Mutating a nanobody against glycerophosphoryl diester phosphodiesterase

The target was glycerophosphoryl diester phosphodiesterase from Pseudomonadota, possibly a single domain of it.

Target sequence: MPRGLLLDTLWSGWLETALTLDCIAVVCNQDLWDGSSVTQARSAGLRLLAYTVNDEWAAQRLTALGIDGIITDRVDLFAPAAG

Starting nanobody, numbered sequentially along the chain: QVQLVESGGGPVEAGGSLRLSCAASGRTERYNVMAWFRQAPGKEREFLSVLDWRRGTTSIADSVKGRFTMSRDPAKITVYLQMNGLKPEDTAVYYCAAMQLVDLGAPHIPITKDDWGQGTQVTVSS

Here is the predicted structure of the unmutated complex.
């Protein structure tokens, strides 16, 4: 089964941990993605996902960075996210 | 939220052994990975080992391979770090962490942020 490592911070060793666990992706808090973190994960062959993306602005920023996908609470389509 | 309690740290002579324990309680059902890290004074946190709870597999960082072994108690949500041949350079605060592996094929993915224990001090005297 394809699995991703969920991350809320980029603690030292996050990339090694994802690879050691045979993850195909990292699933990061949306704020962790920037040019550096994208480059690191992509160079390791990982897919790049973000959570929890409930705003169109955030989705646009992440698309511009080249993020491969998002996880959203808006599966019922545009319901407000819990704070 | 999971509560992680590390124990088993303390002073030890070089060449000695310690076994660290990390007991998890609370909302554990979404965490499927447990890991050990350490942080020496003035250094960044260093990955040591990881256990994939569902697969039962463990992995150890190259820097401690052959000396450290990670294991679990299958009756409890508890993991261990067996540390042998300890050196003064192993002096650090050792942290247990619980993390979520996300099934990317699932139609909805609940988000459970990683949790860290308070750490346990290991001090290796020469």
């Amino acid at each position: 089964m394809p699995r991703g490592l969920l991350l809320d911070t980029l603690w030292s060793g996050w990339l090694e941990t994802a690879l050691t666990l045979d993850c195909i992706a990292v699933v990061c808090n949306q704020d962790l993605w920037d040019g550096s973190s994208v480059t690191q994960a992509r160079s390791a062959g990982l897919r790049l996902l973000a959570y929890t993306v409930n705003d169109e602005w955030a989705a646009q920023r992440l698309t511009a960075l080249g993020i491969d996908g998002i996880i959203t609470d808006r599966v019922d389509l545009f319901a407000p996210a819990a704070g | 939220q999971v509560q992680l309690v590390e124990s088993g740290g303390g002073p030890v002579e070089a060449g000695g052994s310690l076994r660290l324990s990390c007991a998890a309680s609370g909302r554990t059902e979404r965490y499927n990975v447990m890991a050990w890290f350490r942080q020496a004074p003035g250094k960044e946190r260093e990955f040591l080992s990881v256990l994939d709870w569902r697969r039962g597999t463990t992995s150890i960082a190259d820097s401690v391979k052959g000396r450290f072994t990670m294991s679990r108690d299958p009756a409890k949500i508890t993991v261990y770090l067996q540390m042998n041949g300890l050196k003064p350079e192993d002096t650090a605060v050792y942290y247990c962490a619980a993390m979520q592996l996300v099934d990317l094929g699932a139609p909805h993915i609940p988000i459970t942020k990683d949790d860290w224990g308070q750490g346990t001090q290991v001090t290796v005297s020469s």

All structures here were modeled, so every effect on binding is a prediction and none is a measurement.

The first mutant changed I to L at position 111 and D to G at position 114, both in the binder's CDR3. Predicted binding was about the same, and the starting design remained the baseline. Leucine, an isomer of isoleucine, kept the same contacts with the target's L6, Y51 and I71. The binder's D114 had only grazed the target's D8 and W11, so glycine gave up little.

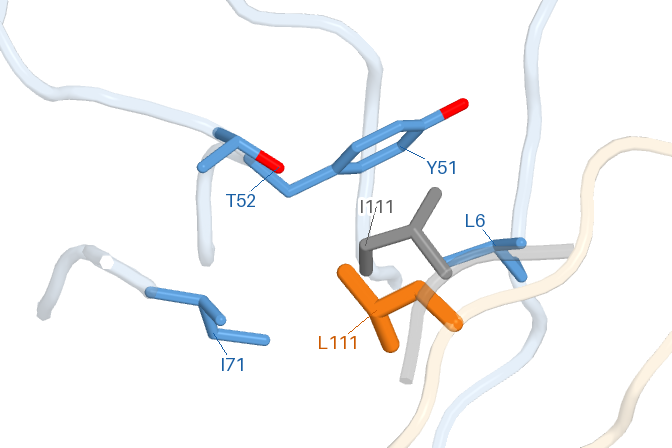
I to L at position 111 near the target's L6, Y51, T52 and I71, with the old side chain gray, the new one orange and target residues blue. Dashes in these pictures mark polar contacts in a single prediction; the description keeps to bonds found in a majority of the models.

Changing L to F at position 101 in CDR3 weakened predicted binding, and the mutation was dropped. Leucine had rested against the target's R3 and L5, and phenylalanine kept both while reaching L21 and C23. The added contacts do not explain the loss, though a rigid ring may fit this site less comfortably than leucine.

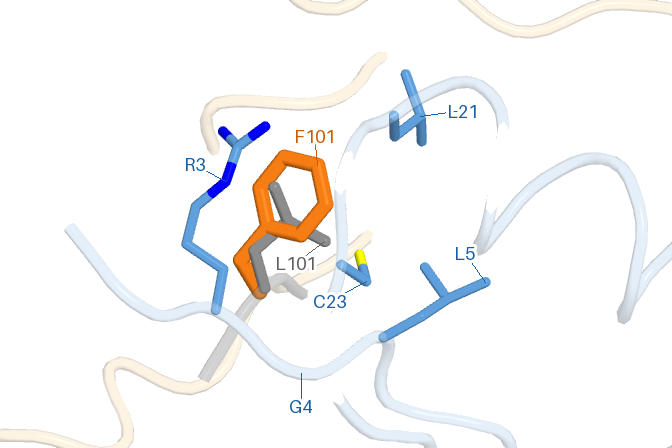
L to F at position 101, with the target's R3, G4, L5, L21 and C23.

The next mutant altered CDR3 with Q to R at position 100, V to N at position 102 and D to S at position 103. Predicted affinity fell sharply, so the baseline stood. The binder's Q100 and V102 had formed backbone hydrogen bonds with the target's L6 and G4, much as neighboring strands pair, and both lay against L6. D103 had only brushed the target's M1 and P2. The mutant could not be placed reliably on the target, so its contacts are unknown.

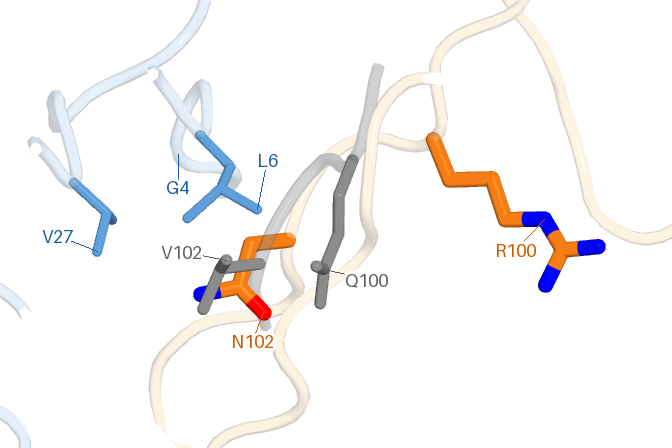
V to N at position 102 and Q to R at position 100, with the target's G4, L6 and V27.

V to N at position 102 was then combined with K to W at position 113 and D to H at position 114. Predicted binding was much weaker, and none was kept. N102 made only glancing contact with the target's G4 and L6, and the backbone hydrogen bonds from binder positions 100 and 102 were gone. W113 touched the target's W11 where lysine had touched D8, while H114 made no lasting contact. Valine favors an extended strand and suits nonpolar neighbors, so asparagine is a plausible culprit, although it was not tested alone.

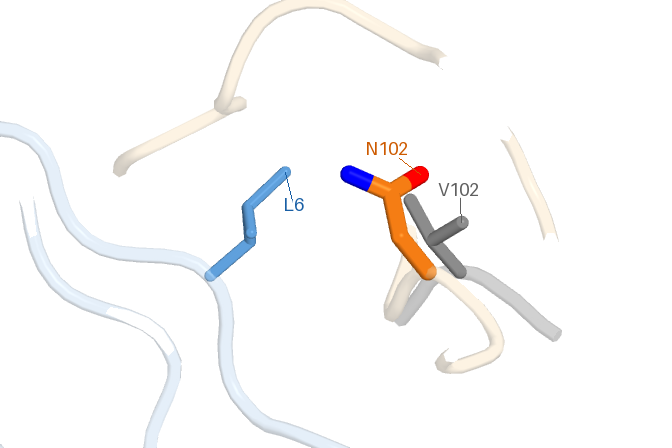
V to N at position 102 near the target's L6, with the old binder laid onto the new pose.

With M to I at position 99 and K to E at position 113, both in CDR3, predicted affinity rose, and this mutant became the baseline. Methionine had lain against the target's W11 and lysine against D8, whereas the new residues hardly touched the target in this model. Elsewhere, the binder's framework F47 gained contact with the target's G13, and its CDR2 S59 hydrogen-bonded to E16. A small shift in the binder's seating may have helped, but neither mutation can be credited separately.

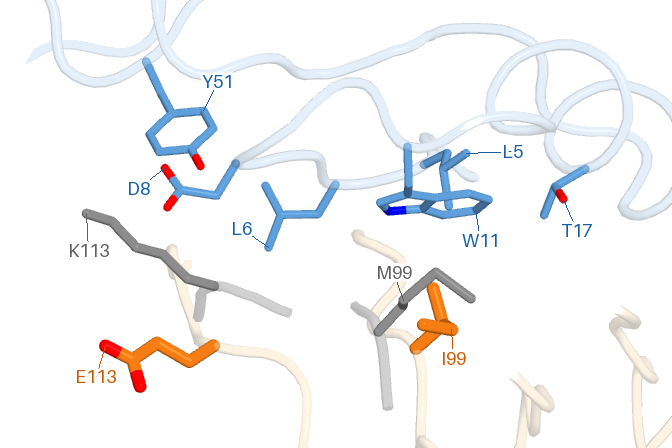
M to I at position 99 and K to E at position 113, with the target's L5, L6, D8, W11, T17 and Y51.

T to V at position 58 in CDR2 left predicted binding essentially unchanged and was not adopted. Threonine had only skimmed the target's T20, and the similarly sized valine made no persistent contact.

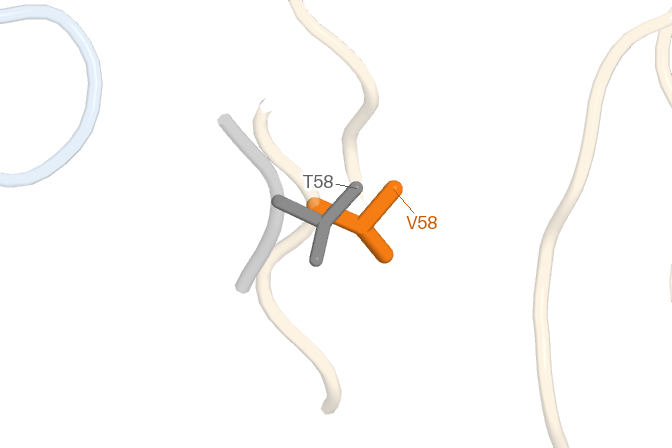
T to V at position 58, with no target residue close enough to be drawn.

Another mutant carried V to N at position 50 in CDR2, Q to M at position 100 and V to T at position 102. Together these were expected to hurt badly and were discarded. N50 traded valine's contact with the target's T17 for a hydrogen bond to T20 and contact with L21. M100 and T102 kept their backbone hydrogen bonds, but T102 lost valine's contacts with the target's L6 and V27. Threonine has valine's shape with a hydroxyl replacing a methyl, so this again suggested that position 102 prefers a nonpolar side chain, though the other mutations may have contributed.

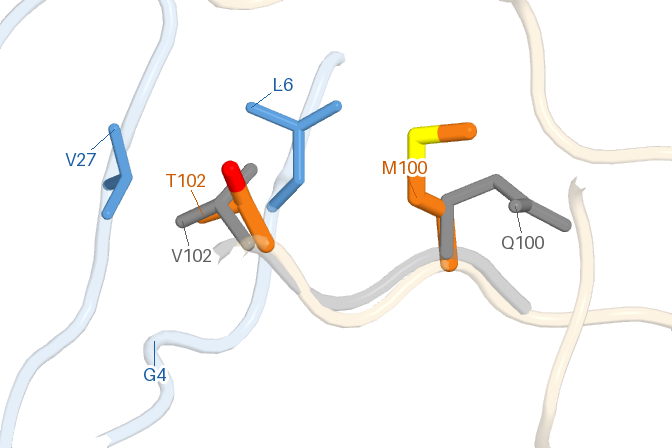
V to T at position 102 and Q to M at position 100, with the target's G4, L6 and V27.

Combining D to L at position 52 in CDR2, D to L at position 103 and I to V at position 111 made predicted binding far weaker, leaving the baseline in place. L52 still touched the target's L21 but could not form aspartate's salt bridge with R3. The bridge from the binder's R55 to the target's D22 also disappeared. L103 met the target's M1, and V111 touched Y51 and I71. The lost charge pairing is the likeliest cause, though it was not isolated.

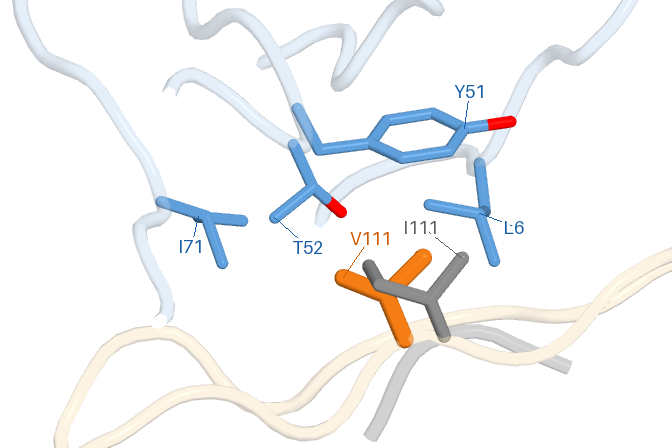
I to V at position 111, with the target's L6, Y51, T52 and I71.

Next came D to E at position 52, with P to N at position 110 and T to S at position 112 in CDR3. Predicted binding was stronger, and all three entered the baseline. Glutamate preserved the salt bridge to the target's R3 and the contact with L21, while the binder's R54 no longer sat close to the like-charged R3. Positions 110 and 112 touched the target little before or after. The longer acid may have eased crowding among positive charges, but its share of the gain is unknown.

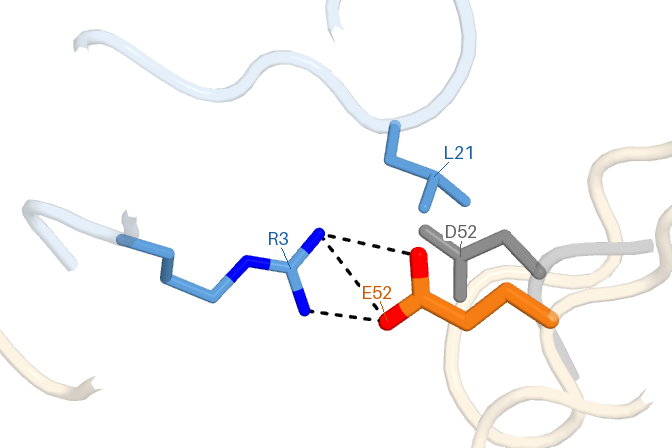
D to E at position 52, with the target's R3 and L21.

W to L at position 53 in CDR2 made no clear difference to predicted affinity and was set aside. Neither side chain engaged the target consistently.

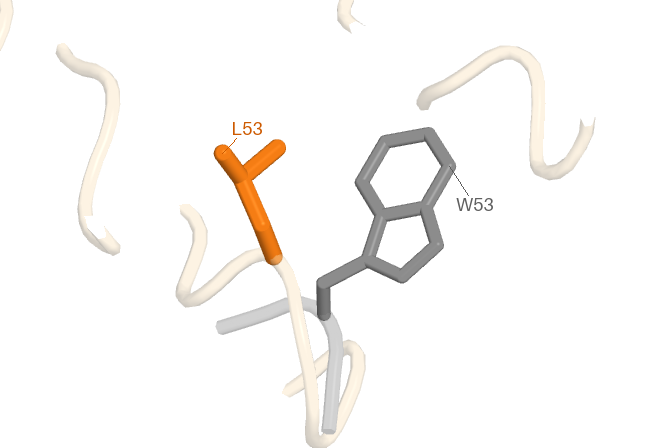
W to L at position 53, with no target residue close enough to be drawn.

When Y was changed to K at position 31 in CDR1, predicted affinity rose, giving a new baseline. Neither residue held a contact with the target. Elsewhere, the binder's T57, Q100 and L104 gained contacts with the target's L21, L6 and L49, respectively, while its V33 and E52 lost L21 and its I109 lost I71. The benefit belongs to this one mutation but was presumably indirect, and the contacts do not reveal how it arose.

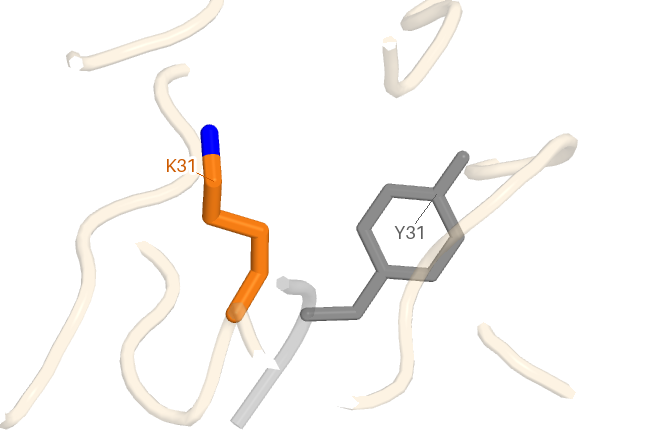
Y to K at position 31, with the old binder laid onto the new pose and no target residue close enough to be drawn.

I to Y at position 99, D to M at position 103 and D to F at position 114 were together expected to hurt considerably, and the baseline was retained. In that baseline, I99 lay against the target's W11, and D114 had a backbone hydrogen bond to D8. Y99 added a hydrogen bond to W11, M103 reached R3 as well as M1, and F114 lay along L6, L7 and D8 without the backbone bond. The binder's F47 and L104 lost contact with the target's G13 and L49. The extra bulk may have disturbed the overall fit despite the new local contacts.

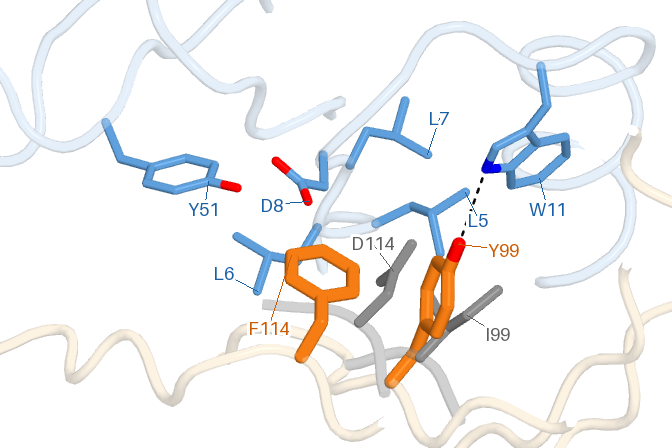
D to F at position 114 and I to Y at position 99, with the target's L5, L6, L7, D8, W11 and Y51.

Predicted binding held level after R to N at position 30 in CDR1, and the mutation was not kept. Neither residue made lasting contact with the target.

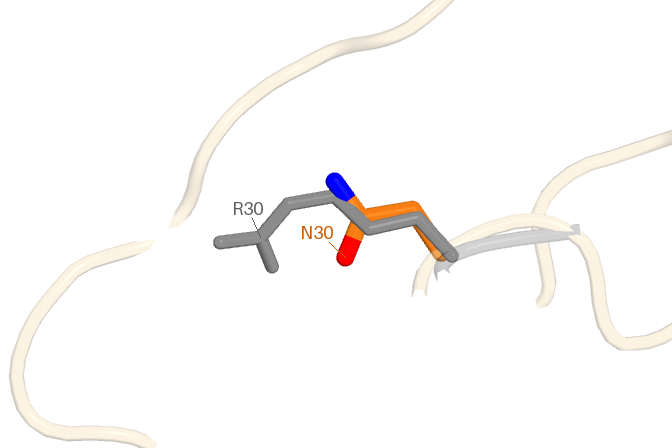
R to N at position 30, with no target residue close enough to be drawn.

W to L at position 53 was tried again, now alongside the baseline's K31. Predicted affinity stayed about the same, as did the position's lack of contacts, and tryptophan remained.

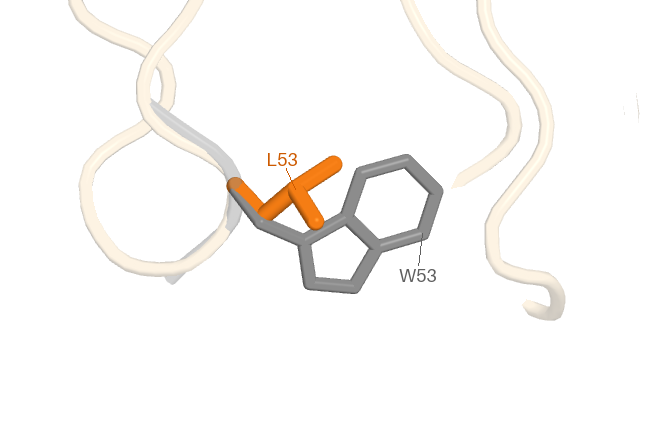
W to L at position 53, with no target residue near enough to show.

On its own, Q to R at position 100 weakened predicted binding and was rejected. Arginine kept glutamine's backbone hydrogen bond and contact with the target's L6. However, the binder's V102, L104 and I111 lost contact with the target's V27, L49 and L6, respectively, although other contacts appeared. A long, charged side chain may have unsettled the nonpolar packing nearby.

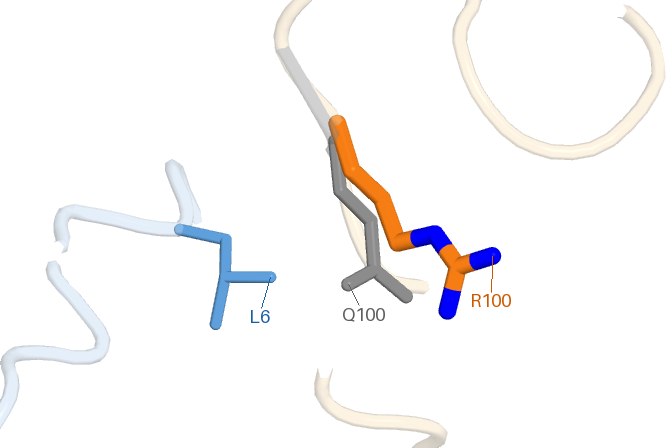
Q to R at position 100, with the target's L6.

Pairing R to N at position 30 with W to L at position 53 had no evident effect on predicted binding, so the baseline continued. As in the single mutants, neither position engaged the target.

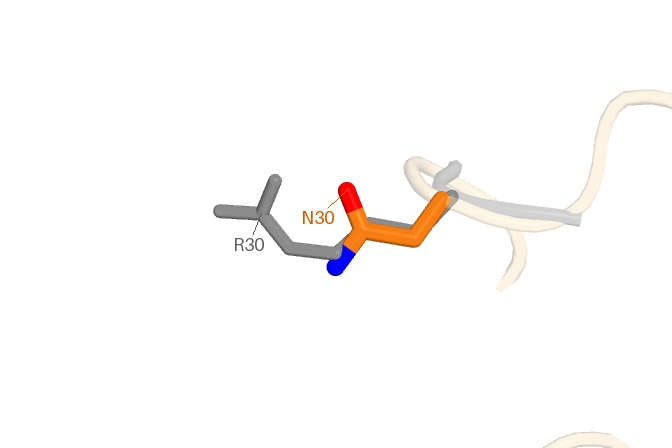
R to N at position 30, with no target residue near enough to show.

S to A at position 59 with D to Y at position 114 left predicted affinity roughly unchanged, and neither was adopted. Alanine kept serine's contact with the target's T20. Tyrosine gave up the backbone hydrogen bond to the target's D8 but lay along L6, L7 and D8 and hydrogen-bonded to W11 and the L6 backbone. Gains and losses may have canceled. A ring at position 114 was thus tolerated here, which cautions against blaming F114 alone for the earlier drop.

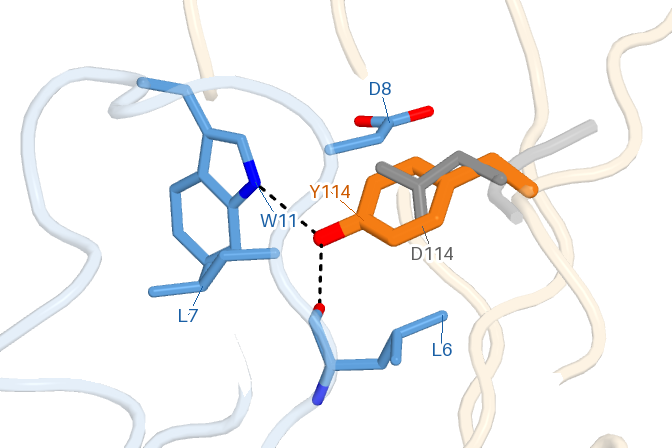
D to Y at position 114, with the target's L6, L7, D8 and W11.

With V to A at position 50 and L to F at position 101, predicted affinity fell, and the baseline stood. Alanine lost most of valine's contact with the target's T17. Phenylalanine added C23 to leucine's contacts with R3, L5 and L21, while the binder's L104 lost the target's G4 and L49. Since F101 had also been unfavorable alone, it probably contributed here.

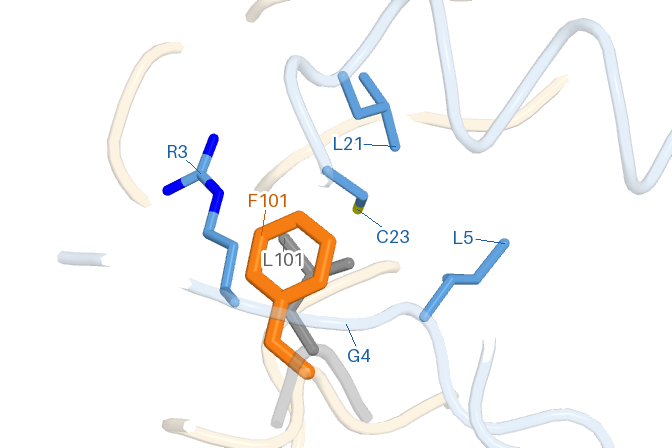
L to F at position 101, with the target's R3, G4, L5, L21 and C23.

The best design was therefore the baseline established by Y to K at position 31, which also carried E52, I99, N110, S112 and E113. Its predicted binding was much stronger than that of the starting nanobody, and its interface was modeled with confidence.

Final sequence: QVQLVESGGGPVEAGGSLRLSCAASGRTERKNVMAWFRQAPGKEREFLSVLEWRRGTTSIADSVKGRFTMSRDPAKITVYLQMNGLKPEDTAVYYCAAIQLVDLGAPHINISEDDWGQGTQVTVSS

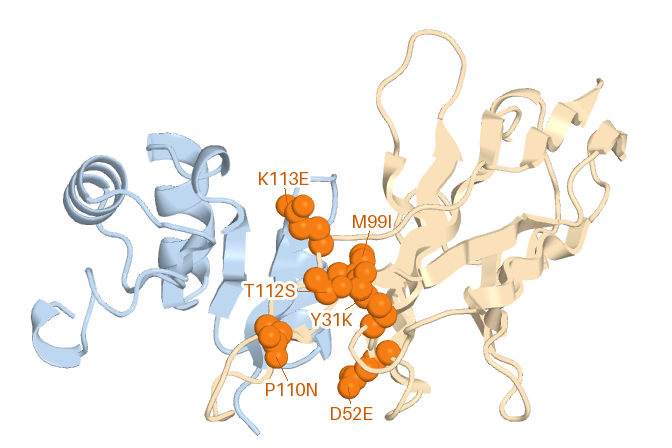
The final complex, with the target pale blue, the binder pale orange and side chains that differ from the start as orange spheres.

Against this target, the predictions favor a CDR3 whose positions 100, 102 and 104 pair through backbone hydrogen bonds with the target's L6, G4 and P2. They favor glutamine over arginine at binder position 100, leucine over phenylalanine at 101, and nonpolar valine at 102, against the target's L6 and V27. In the best design, the binder's L104 reached the target's I24 and L49, and its I111 covered L6, Y51 and I71, where leucine also seemed acceptable. The binder's F37, F47 and I99 met the target's W11, while its V50, T57 and S59 met the helical T17, L21 and T20. An acid at binder position 52 appears favored as a partner for the target's R3.

The predictions argue against arginine at 100 and phenylalanine at 101. Less directly, since these came in combinations, they argue against polar residues at 102, removing the acid at 52, and making V50 smaller or polar. Binder positions 30, 53 and 58 tolerated the changes tried, whereas lysine at 31 was favored without any direct contact. Extra contacts alone were a poor guide to stronger predicted binding.